Researcher: The target is chloroplastic NAD(P)H-quinone oxidoreductase subunit I: MRRYEQGSFYLAIEPRRCKGCGVCVQSCPQGVLALNGEGKVEAVEIARCVFCGICEQRCPDFAISVHKERVIQPSFV

The starting antibody Fv, numbered sequentially along each chain, is: VH: EVQLQESGAELVRPGTSVKMSCKAAGYTFTDYGIGWVKQRPGHGLEWIGDIVLRPGYTNYNEKFKGKATLTADTSSSTAYMQLSSLTSEDSALYYCARIDYYRYFSMDYWGQGTLVTVSA VL: DIVMTQSPASLSASVGETVTITCRASENVNDFLTWYQQKQGKSPQLLVYNANTLEEGVPSRFSGSGSGTQFSLKINSLQPEDFGSYYCQHNYKYIRTFGTGTKLEIK

This is the structural model for those sequences.
Amino acid sequence: MRRYEQGSFYLAIEPRRCKGCGVCVQSCPQGVLALNGEGKVEAVEIARCVFCGICEQRCPDFAISVHKERVIQPSFV
Amino acid sequence: EVQLQESGAELVRPGTSVKMSCKAAGYTFTDYGIGWVKQRPGHGLEWIGDIVLRPGYTNYNEKFKGKATLTADTSSSTAYMQLSSLTSEDSALYYCARIDYYRYFSMDYWGQGTLVTVSA
Amino acid sequence: DIVMTQSPASLSASVGETVTITCRASENVNDFLTWYQQKQGKSPQLLVYNANTLEEGVPSRFSGSGSGTQFSLKINSLQPEDFGSYYCQHNYKYIRTFGTGTKLEIK
């Protein structure tokens, strides 16, 4: 497992679960993700991540997840 | 209740700058983006840019780079847009809108608009 | 840059009719497509996001469809409050381009 941190928030990526489908890369509106030379997803621009969770929602292999240490969430999501 | 209150109408001369504000209320300001949209009479909506408050950066429509500057003050929950080197083409109604990352980055709440009139 | 083209530019219709507005993207925008309604003299309002998800409070006579480059907004059984302007917008890869707009007028 790899962690890509932005302050107290992070993306967790499990390369062993990633099959390189690229859905998360194409689904990230902020351009945070790319496939590496091994065909596995990595966060190449974690500084741009807004932790929207679209990548987590769309990954069929559960290889990527969004983690926020603070509990406060918008009430109307 | 989510509210975006924009600053009042501006009557300004060509070649000057104007700075307008968008004060947010009713939500955690830094959890969302703020986008800016231009509308001229008889023209549609045109995206100018947006500010991502956490972690803090801006995205611009290439057409507006050098024209618009987007900033925010998180302590007052207020976003700002400055337009520089004004011409008659900048006369428009300018909206701010909240960008909801959970609604696929759609603009879910809009301000009332700031009318800018550039007159010689 | 991705160009968003709406058809028709204007449309006259009677109360009770069903209309369809289309939005074409010059490149694939996945399903990151939003529809807004703007009534005369008012701010735009979110109508549909993620191509086909209705915003809370939007009547079920509205429906969005499509993916990739071709999208539609359908309004069944038009009501007087539905007349105004409609805009699509993509939100793909940092860019938020609006469509050219469709003005829906009462016949």
């Amino acid at each position: 497992m790899r962690r890509y941190e932005q302050g107290s928030f992070y993306l967790a990526i499990e390369p062993r679960r990633c099959k390189g489908c690229g859905v998360c890369v194409q689904s990230c509106p902020q351009g945070v993700l790319a496939l590496n030379g091994e065909g596995k997803v990595e966060a190449v621009e974690i500084a741009r991540c807004v932790f929207c969770g679209i990548c987590e929602q769309r990954c069929p292999d559960f290889a990527i997840s969004v983690h926020k240490e603070r509990v406060i969430q918008p009430s109307f999501v | 209740e989510v509210q975006l209150q924009e600053s009042g109408a501006e009557l300004v001369r060509p070649g000057t700058s104007v700075k307008m504000s968008c004060k947010a209320a009713g939500y955690t300001f830094t959890d969302y983006g703020i986008g800016w949209v231009k509308q001229r009479p008889g023209h549609g909506l045109e995206w100018i840019g947006d500010i991502v408050l956490r972690p803090g950066y801006t995205n611009y429509n290439e057409k507006f780079k050098g024209k618009a500057t987007l900033t925010a003050d998180t302590s007052s929950s207020t976003a700002y847009m400055q337009l520089s080197s004004l011409t008659s083409e900048d006369s428009a109604l300018y909206y701010c809108a909240r960008i909801d990352y959970y609604r696929y980055f759609s603009m879910d709440y809009w301000g009332q608009g700031t009318l800018v009139t550039v007159s010689a | 840059d991705i160009v968003m083209t709406q058809s028709p530019a204007s449309l006259s219709a009677s109360v009770g009719e069903t209309v369809t507005i289309t939005c074409r993207a010059s490149e694939n925008v996945n399903d990151f497509l939003t529809w807004y309604q703007q009534k005369q003299g008012k701010s735009p309002q979110l109508l549909v996001y993620n191509a086909n998800t209705l915003e809370e409070g939007v009547p079920s006579r509205f429906s969005g469809s499509g993916s990739g480059t071709q999208f539609s907004l359908k309004i069944n059984s038009l009501q007087p409050e539905d007349f105004g302007s409609y805009y699509c917008q993509h939100n793909y890869k940092y860019i938020r381009t609006f469509g050219t707009g469709t003005k829906l007028e009462i016949k």

Modeller: Every structure and outcome here is a computed prediction, with no lab measurement behind it.

Researcher: The first mutant is heavy-chain Y102→T + light-chain K93→W. Y102 rests against target C52, while K93 grazes target V25, Q26, C28 and P29. Is this an improvement?

Modeller: Yes, a predicted improvement, and it becomes the running best. T102 keeps the C52 contact and W93 meets target G31. Heavy-chain Y104 gains packing and a hydrogen bond with target R58, and light-chain N30 bonds to the target's Q26 backbone. These additions may explain the gain, but neither substitution can be credited alone.

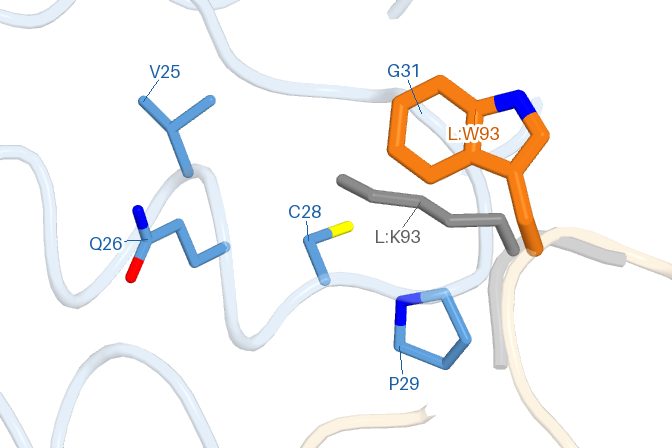
Light-chain K93→W near target V25, Q26, C28, P29 and G31, with the old side chain gray, the new one orange and target residues blue. The close-ups each come from a single predicted structure, whose polar contacts are dashed; a bond that most other predictions lack is treated as absent in the text.

Researcher: Heavy-chain P55 lies against target Q6. Heavy-chain Y57 hydrogen-bonds to target Q30 and the R48 backbone, and packs against R48. Would you expect P55→H + Y57→Q to destabilise the complex?

Modeller: Yes, it is likely to be greatly destabilised. No reliable pose emerges. Losing both proline's rigidity and tyrosine's ring may leave CDR-H2 poorly supported.

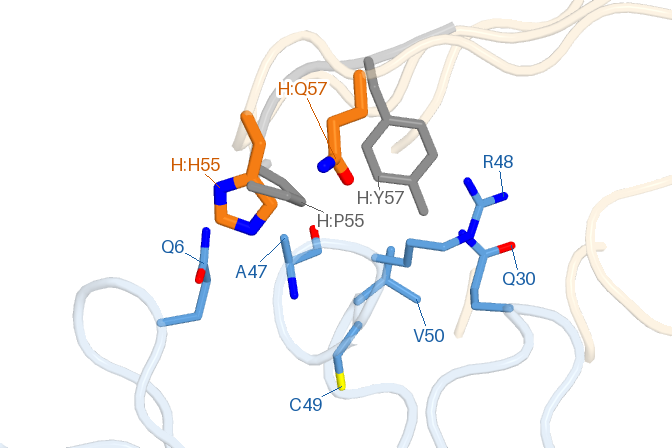
Heavy-chain P55→H + Y57→Q near target Q6, Q30 and R48.

Researcher: Heavy-chain R54 sits against target F9, and light-chain N91 brushes target P29. Should I expect R54→M + N91→T to boost binding?

Modeller: No, expect a decline. T91 still brushes P29, but M54 leaves F9 and only skims target C49. The lost aromatic contact is one possible cause.

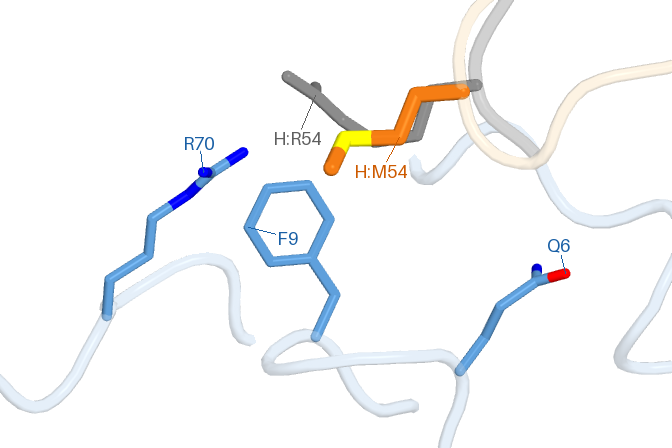
Heavy-chain R54→M near target Q6, F9 and R70.

Researcher: True or false: heavy-chain R54→M alone, changing that partner of target F9, strengthens binding.

Modeller: False; predicted binding gets weaker. M54 makes only glancing contact with target F9, C49 and V50. Arginine's flat, charged tip may suit the aromatic ring better than methionine does.

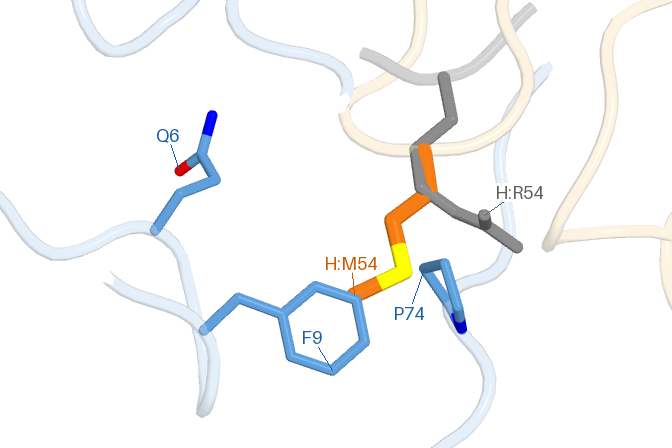
Heavy-chain R54→M near target Q6, F9 and P74.

Researcher: Now take heavy-chain R54→M + light-chain Y92→H. R54 contacts target F9, and Y92 hydrogen-bonds to the target's Q26 backbone. Claim: this mutant and the running best bind about equally.

Modeller: False; it is predicted to bind far worse. H92 loses the bond and just reaches target P29. Light-chain F32 leaves target I54, though heavy-chain V52 gains target V50. M54 does pack against F9 here, so that contact alone seems insufficient.

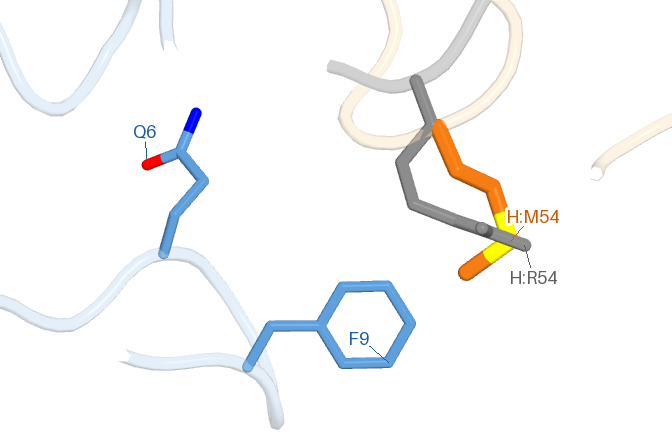
Heavy-chain R54→M near target Q6 and F9.

Researcher: Does light-chain N91→T by itself, at the residue brushing target P29, improve binding?

Modeller: No; predicted binding is neither better nor worse, so N91 stays. Threonine makes the same faint contact, suggesting that either small polar residue fits.

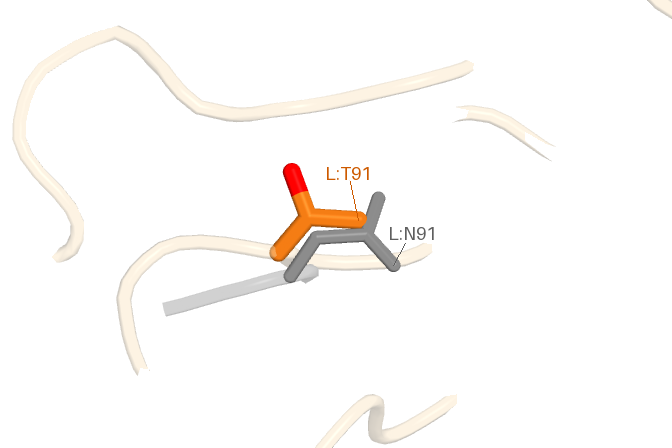
Light-chain N91→T, with no target residue close enough to be drawn.

Researcher: Light-chain Y92 bonds to the target's Q26 backbone, while light-chain I95 has no consistent target contact. Would Y92→H + I95→P destabilise the complex?

Modeller: No, it is likely stabilised, and this is the new running best. H92 lightly touches target Q26, C28 and P29, and P95 still has no steady partner. Light-chain Y94 gives up its backbone bond to target P29 and its packing on target R48, but hydrogen-bonds to target Q30. Light-chain R96 now bonds to the P29 backbone, and heavy-chain V52 packs against target V50. Proline may reshape CDR-L3 favourably, though its effect is not isolated.

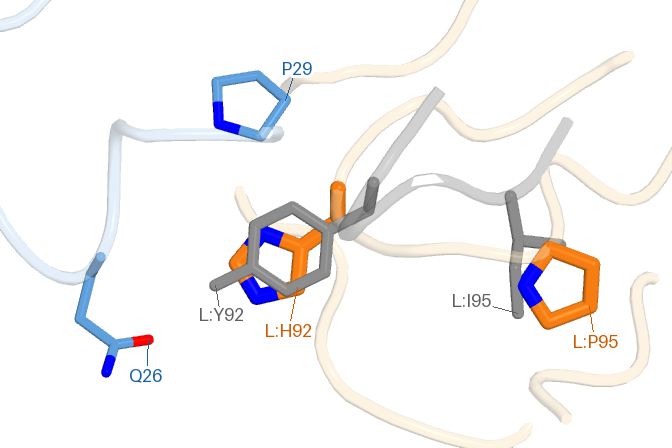
Light-chain Y92→H + I95→P near target Q26 and P29.

Researcher: Heavy-chain N59 hydrogen-bonds to target R48, and light-chain F32 covers target S27, P29 and I54. Should I expect a boost from N59→D + F32→D?

Modeller: No, expect a steep decline. Both aspartates form salt bridges, D59 with R48 and D32 with target R58. But the phenylalanine's packing goes, as do the hydrogen bonds from heavy-chain Y104 to R58 and light-chain N30 to target Q26. Charge pairs probably cannot repay those losses, even with a few new contacts elsewhere.

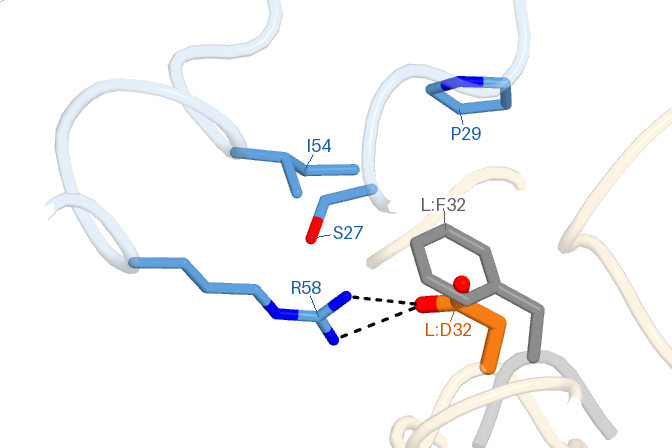
Light-chain F32→D near target S27, P29, I54 and R58.

Researcher: Heavy-chain Y57 bonds to target Q30 and R48, and light-chain H92 skims target Q26, C28 and P29. True or false: Y57→F + H92→N strengthens binding.

Modeller: False; the model has binding weakening. F57 still lies against R48 but, lacking a hydroxyl, makes neither hydrogen bond. That is a plausible cause, although N92 also loses its slight touch on C28.

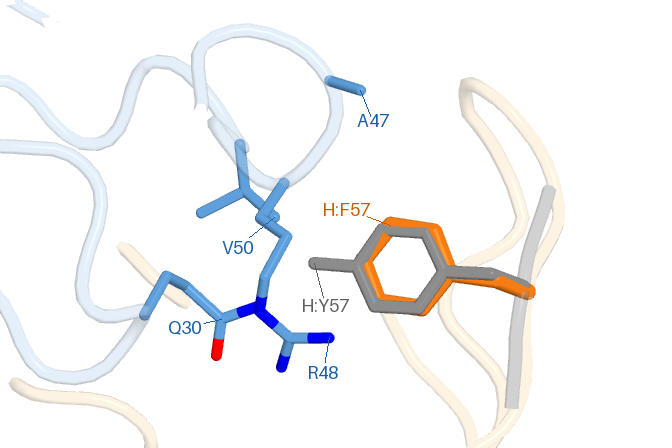
Heavy-chain Y57→F near target Q30, A47, R48 and V50.

Researcher: Heavy-chain Y104 packs against target I54 and R58 and hydrogen-bonds to R58. Claim: the Y104→W mutant binds about as well as the running best.

Modeller: False; it is expected to bind worse. Tryptophan keeps both packing contacts but loses the bond. Tyrosine's hydroxyl can accept a hydrogen bond from arginine, whereas the indole NH only donates.

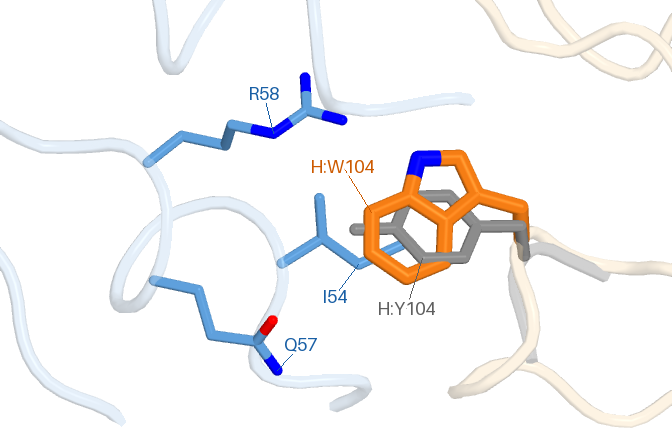
Heavy-chain Y104→W near target I54, Q57 and R58.

Researcher: Is heavy-chain Y57→F + T102→Y an improvement? Y57 bonds to target Q30 and R48, and T102 now only grazes target C52.

Modeller: No, a predicted regression. Y102 packs against C52 and hydrogen-bonds to target K68, but F57 again lacks its bonds. Heavy-chain Y104 also loses hold of target R58, and heavy-chain V52 of target V50. Y104 gained R58 in the mutant that removed Y102, so a bulky neighbour may hinder it.

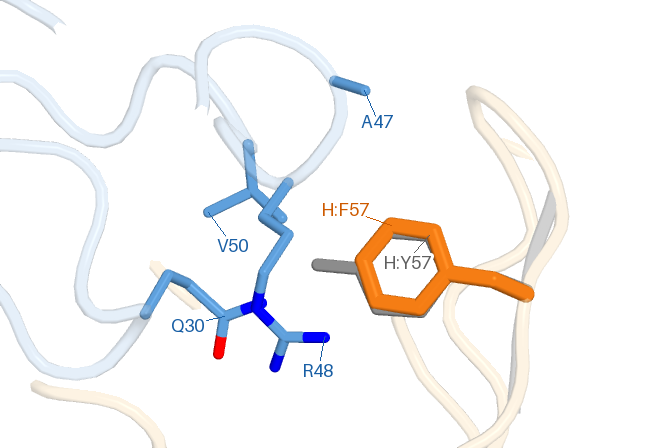
Heavy-chain Y57→F near target Q30, A47, R48 and V50.

Researcher: Would heavy-chain T102→K, at that same light contact with target C52, destabilise the complex?

Modeller: Yes, it is likely destabilised. Lysine also just grazes C52, while heavy-chain V52 loses target V50, as in the mutant restoring tyrosine. A compact residue may help the surrounding loops settle.

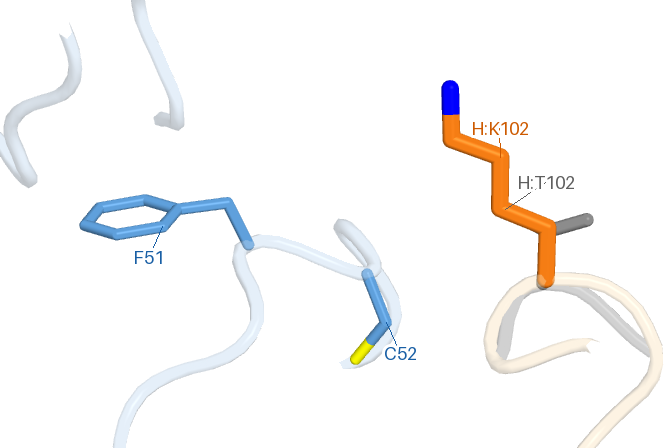
Heavy-chain T102→K near target F51 and C52.

Researcher: Heavy-chain N59 bonds to target R48, and heavy-chain F105 nestles among target P29, Q30, V50, C52 and I54. Should N59→E + F105→W boost binding?

Modeller: No, expect a sharp decline. The model cannot place the antibody with confidence. Tryptophan may overfill this largely nonpolar site, but the longer, charged glutamate could also be responsible.

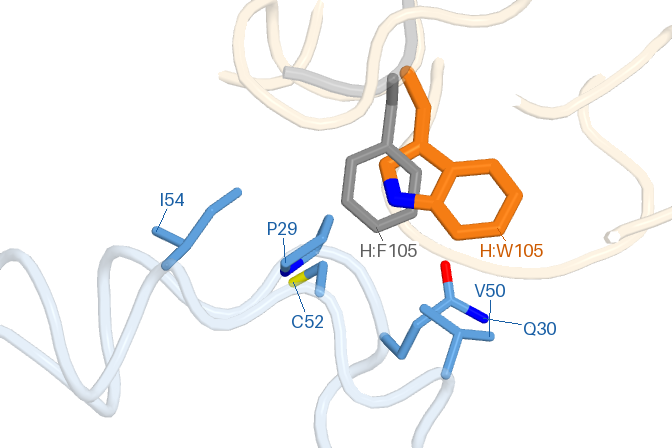
Heavy-chain F105→W near target P29, Q30, V50, C52 and I54.

Researcher: Light-chain F32 covers target S27, P29 and I54, while light-chain Y94 packs against and bonds to target Q30. True or false: F32→L + Y94→N strengthens binding.

Modeller: False; predicted binding gets much weaker, with no dependable pose. Removing two rings probably takes too much surface away from the target's P29–Q30 loop.

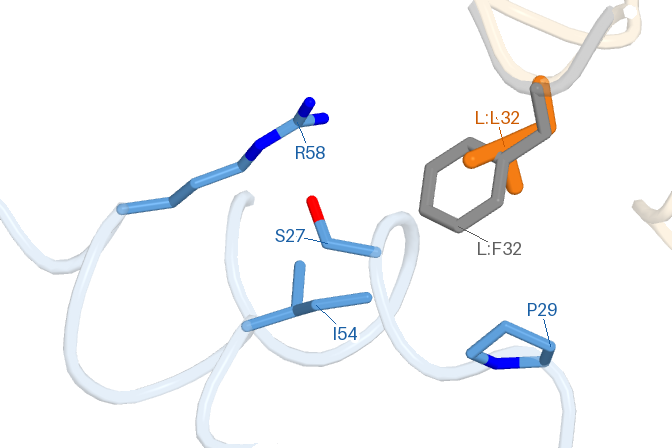
Light-chain F32→L laid onto the earlier design's pose, near target S27, P29, I54 and R58.

Researcher: Heavy-chain Y101 rests on target V50, and light-chain D31 forms a salt bridge with target R58. Claim: Y101→M + D31→W leaves binding about equal.

Modeller: False; it is predicted to bind far worse, and its placement is uncertain. Tryptophan cannot supply the charge pair, and methionine may cover V50 less well. Their separate costs are unknown.

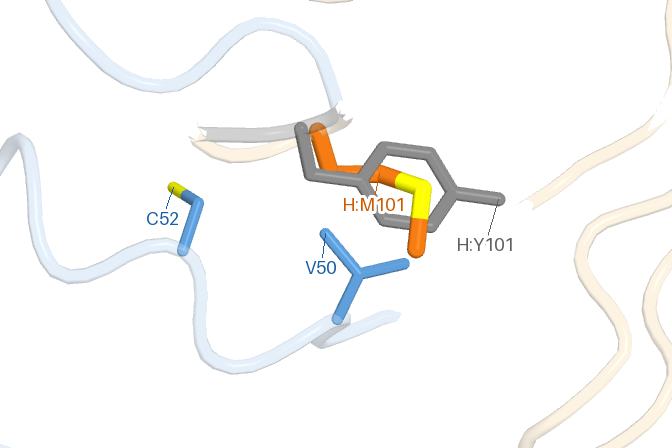
Heavy-chain Y101→M laid onto the earlier design's pose, near target V50 and C52.

Researcher: Heavy-chain P55 meets target Q6, and heavy-chain Y57 engages target Q30 and R48. Does P55→N + Y57→F represent an improvement?

Modeller: No, a large predicted regression. The antibody shifts, and neither new residue keeps a steady contact. Heavy-chain Y104 stops packing against target R58, and light-chain N50 loses a hydrogen bond to it. Other Y57→F mutants suffer less, suggesting that the proline helps position CDR-H2.

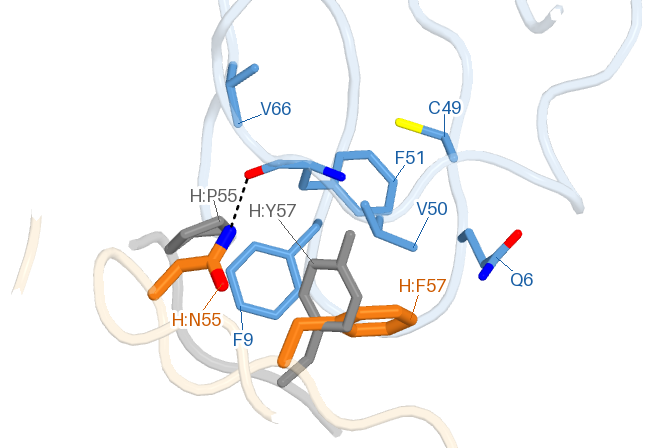
Heavy-chain P55→N + Y57→F, with the old binder laid onto the new pose, near target Q6, F9, C49 and V50.

Researcher: Would heavy-chain F105→I destabilise the complex, given that F105 contacts target P29, Q30, V50, C52 and I54?

Modeller: Yes, probably severely. Isoleucine retains only P29, and heavy-chain V52 loses V50. Hydrophobicity alone seems inadequate, since the site appears to need phenylalanine's reach and flat shape.

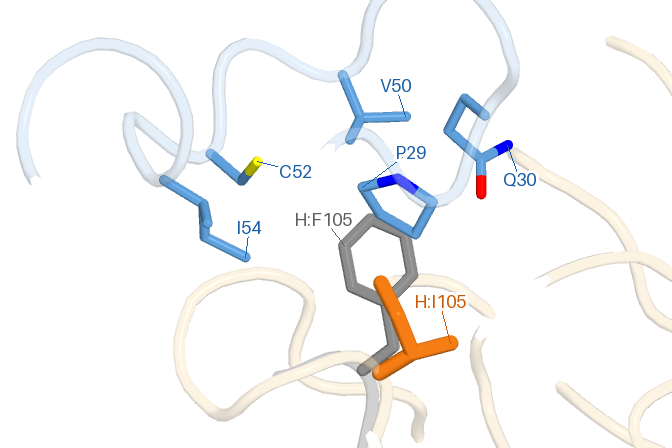
Heavy-chain F105→I near target P29, Q30, V50, C52 and I54.

Researcher: Light-chain W93 now lightly touches target V25, C28, P29 and G31. Should I expect W93→K to boost binding?

Modeller: Yes, a boost is likely, and the lysine is kept. K93 only brushes P29, and light-chain R96 stops packing there, but light-chain H92 now sits against target Q26. Tryptophan may have been crowding the loop. This hints that Y102→T drove the first gain, although CDR-L3 has changed since.

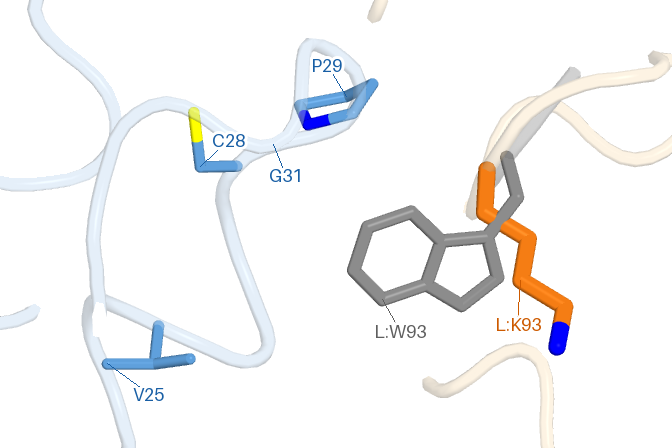
Light-chain W93→K near target V25, C28, P29 and G31.

Researcher: Which design is best overall?

Modeller: That last mutant, which carries heavy-chain Y102→T and light-chain Y92→H + I95→P. It has a confidently modelled interface and is predicted to bind far better than the start.

Its sequence is: VH: EVQLQESGAELVRPGTSVKMSCKAAGYTFTDYGIGWVKQRPGHGLEWIGDIVLRPGYTNYNEKFKGKATLTADTSSSTAYMQLSSLTSEDSALYYCARIDYTRYFSMDYWGQGTLVTVSA VL: DIVMTQSPASLSASVGETVTITCRASENVNDFLTWYQQKQGKSPQLLVYNANTLEEGVPSRFSGSGSGTQFSLKINSLQPEDFGSYYCQHNHKYPRTFGTGTKLEIK

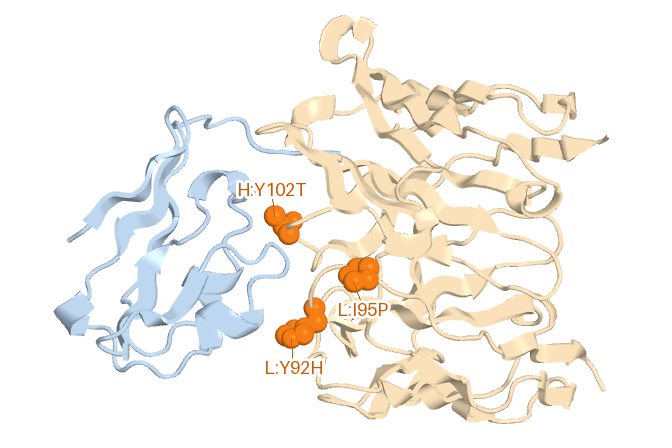
The final complex, with the target pale blue, the binder pale orange and side chains that differ from the start as orange spheres.

Researcher: What does this target want from a binder?

Modeller: The predictions favour aromatic cover over target P29, V50, C52 and I54. Heavy-chain F105 has the clearest evidence, supported by heavy-chain Y101 and light-chain F32, which are only changed in pairs.

They also favour well-placed polar groups around that patch. Heavy-chain Y57 bonds to target Q30 and R48, with heavy-chain N59 also holding R48. Heavy-chain Y104 and light-chain D31 meet target R58 with a hydroxyl and a negative charge. Light-chain Y94 and R96 engage the target's P29–Q30 loop, while light-chain N30 and H92 bond to its Q26 backbone.

At the margins, the preference is for heavy-chain R54, P55 and a compact T102, and light-chain K93, with H92 accompanied by P95. The predictions argue against stripping hydroxyls from bonded tyrosines, shrinking the central rings, trading nonpolar packing for salt bridges, or assuming that a bulkier side chain will fit better.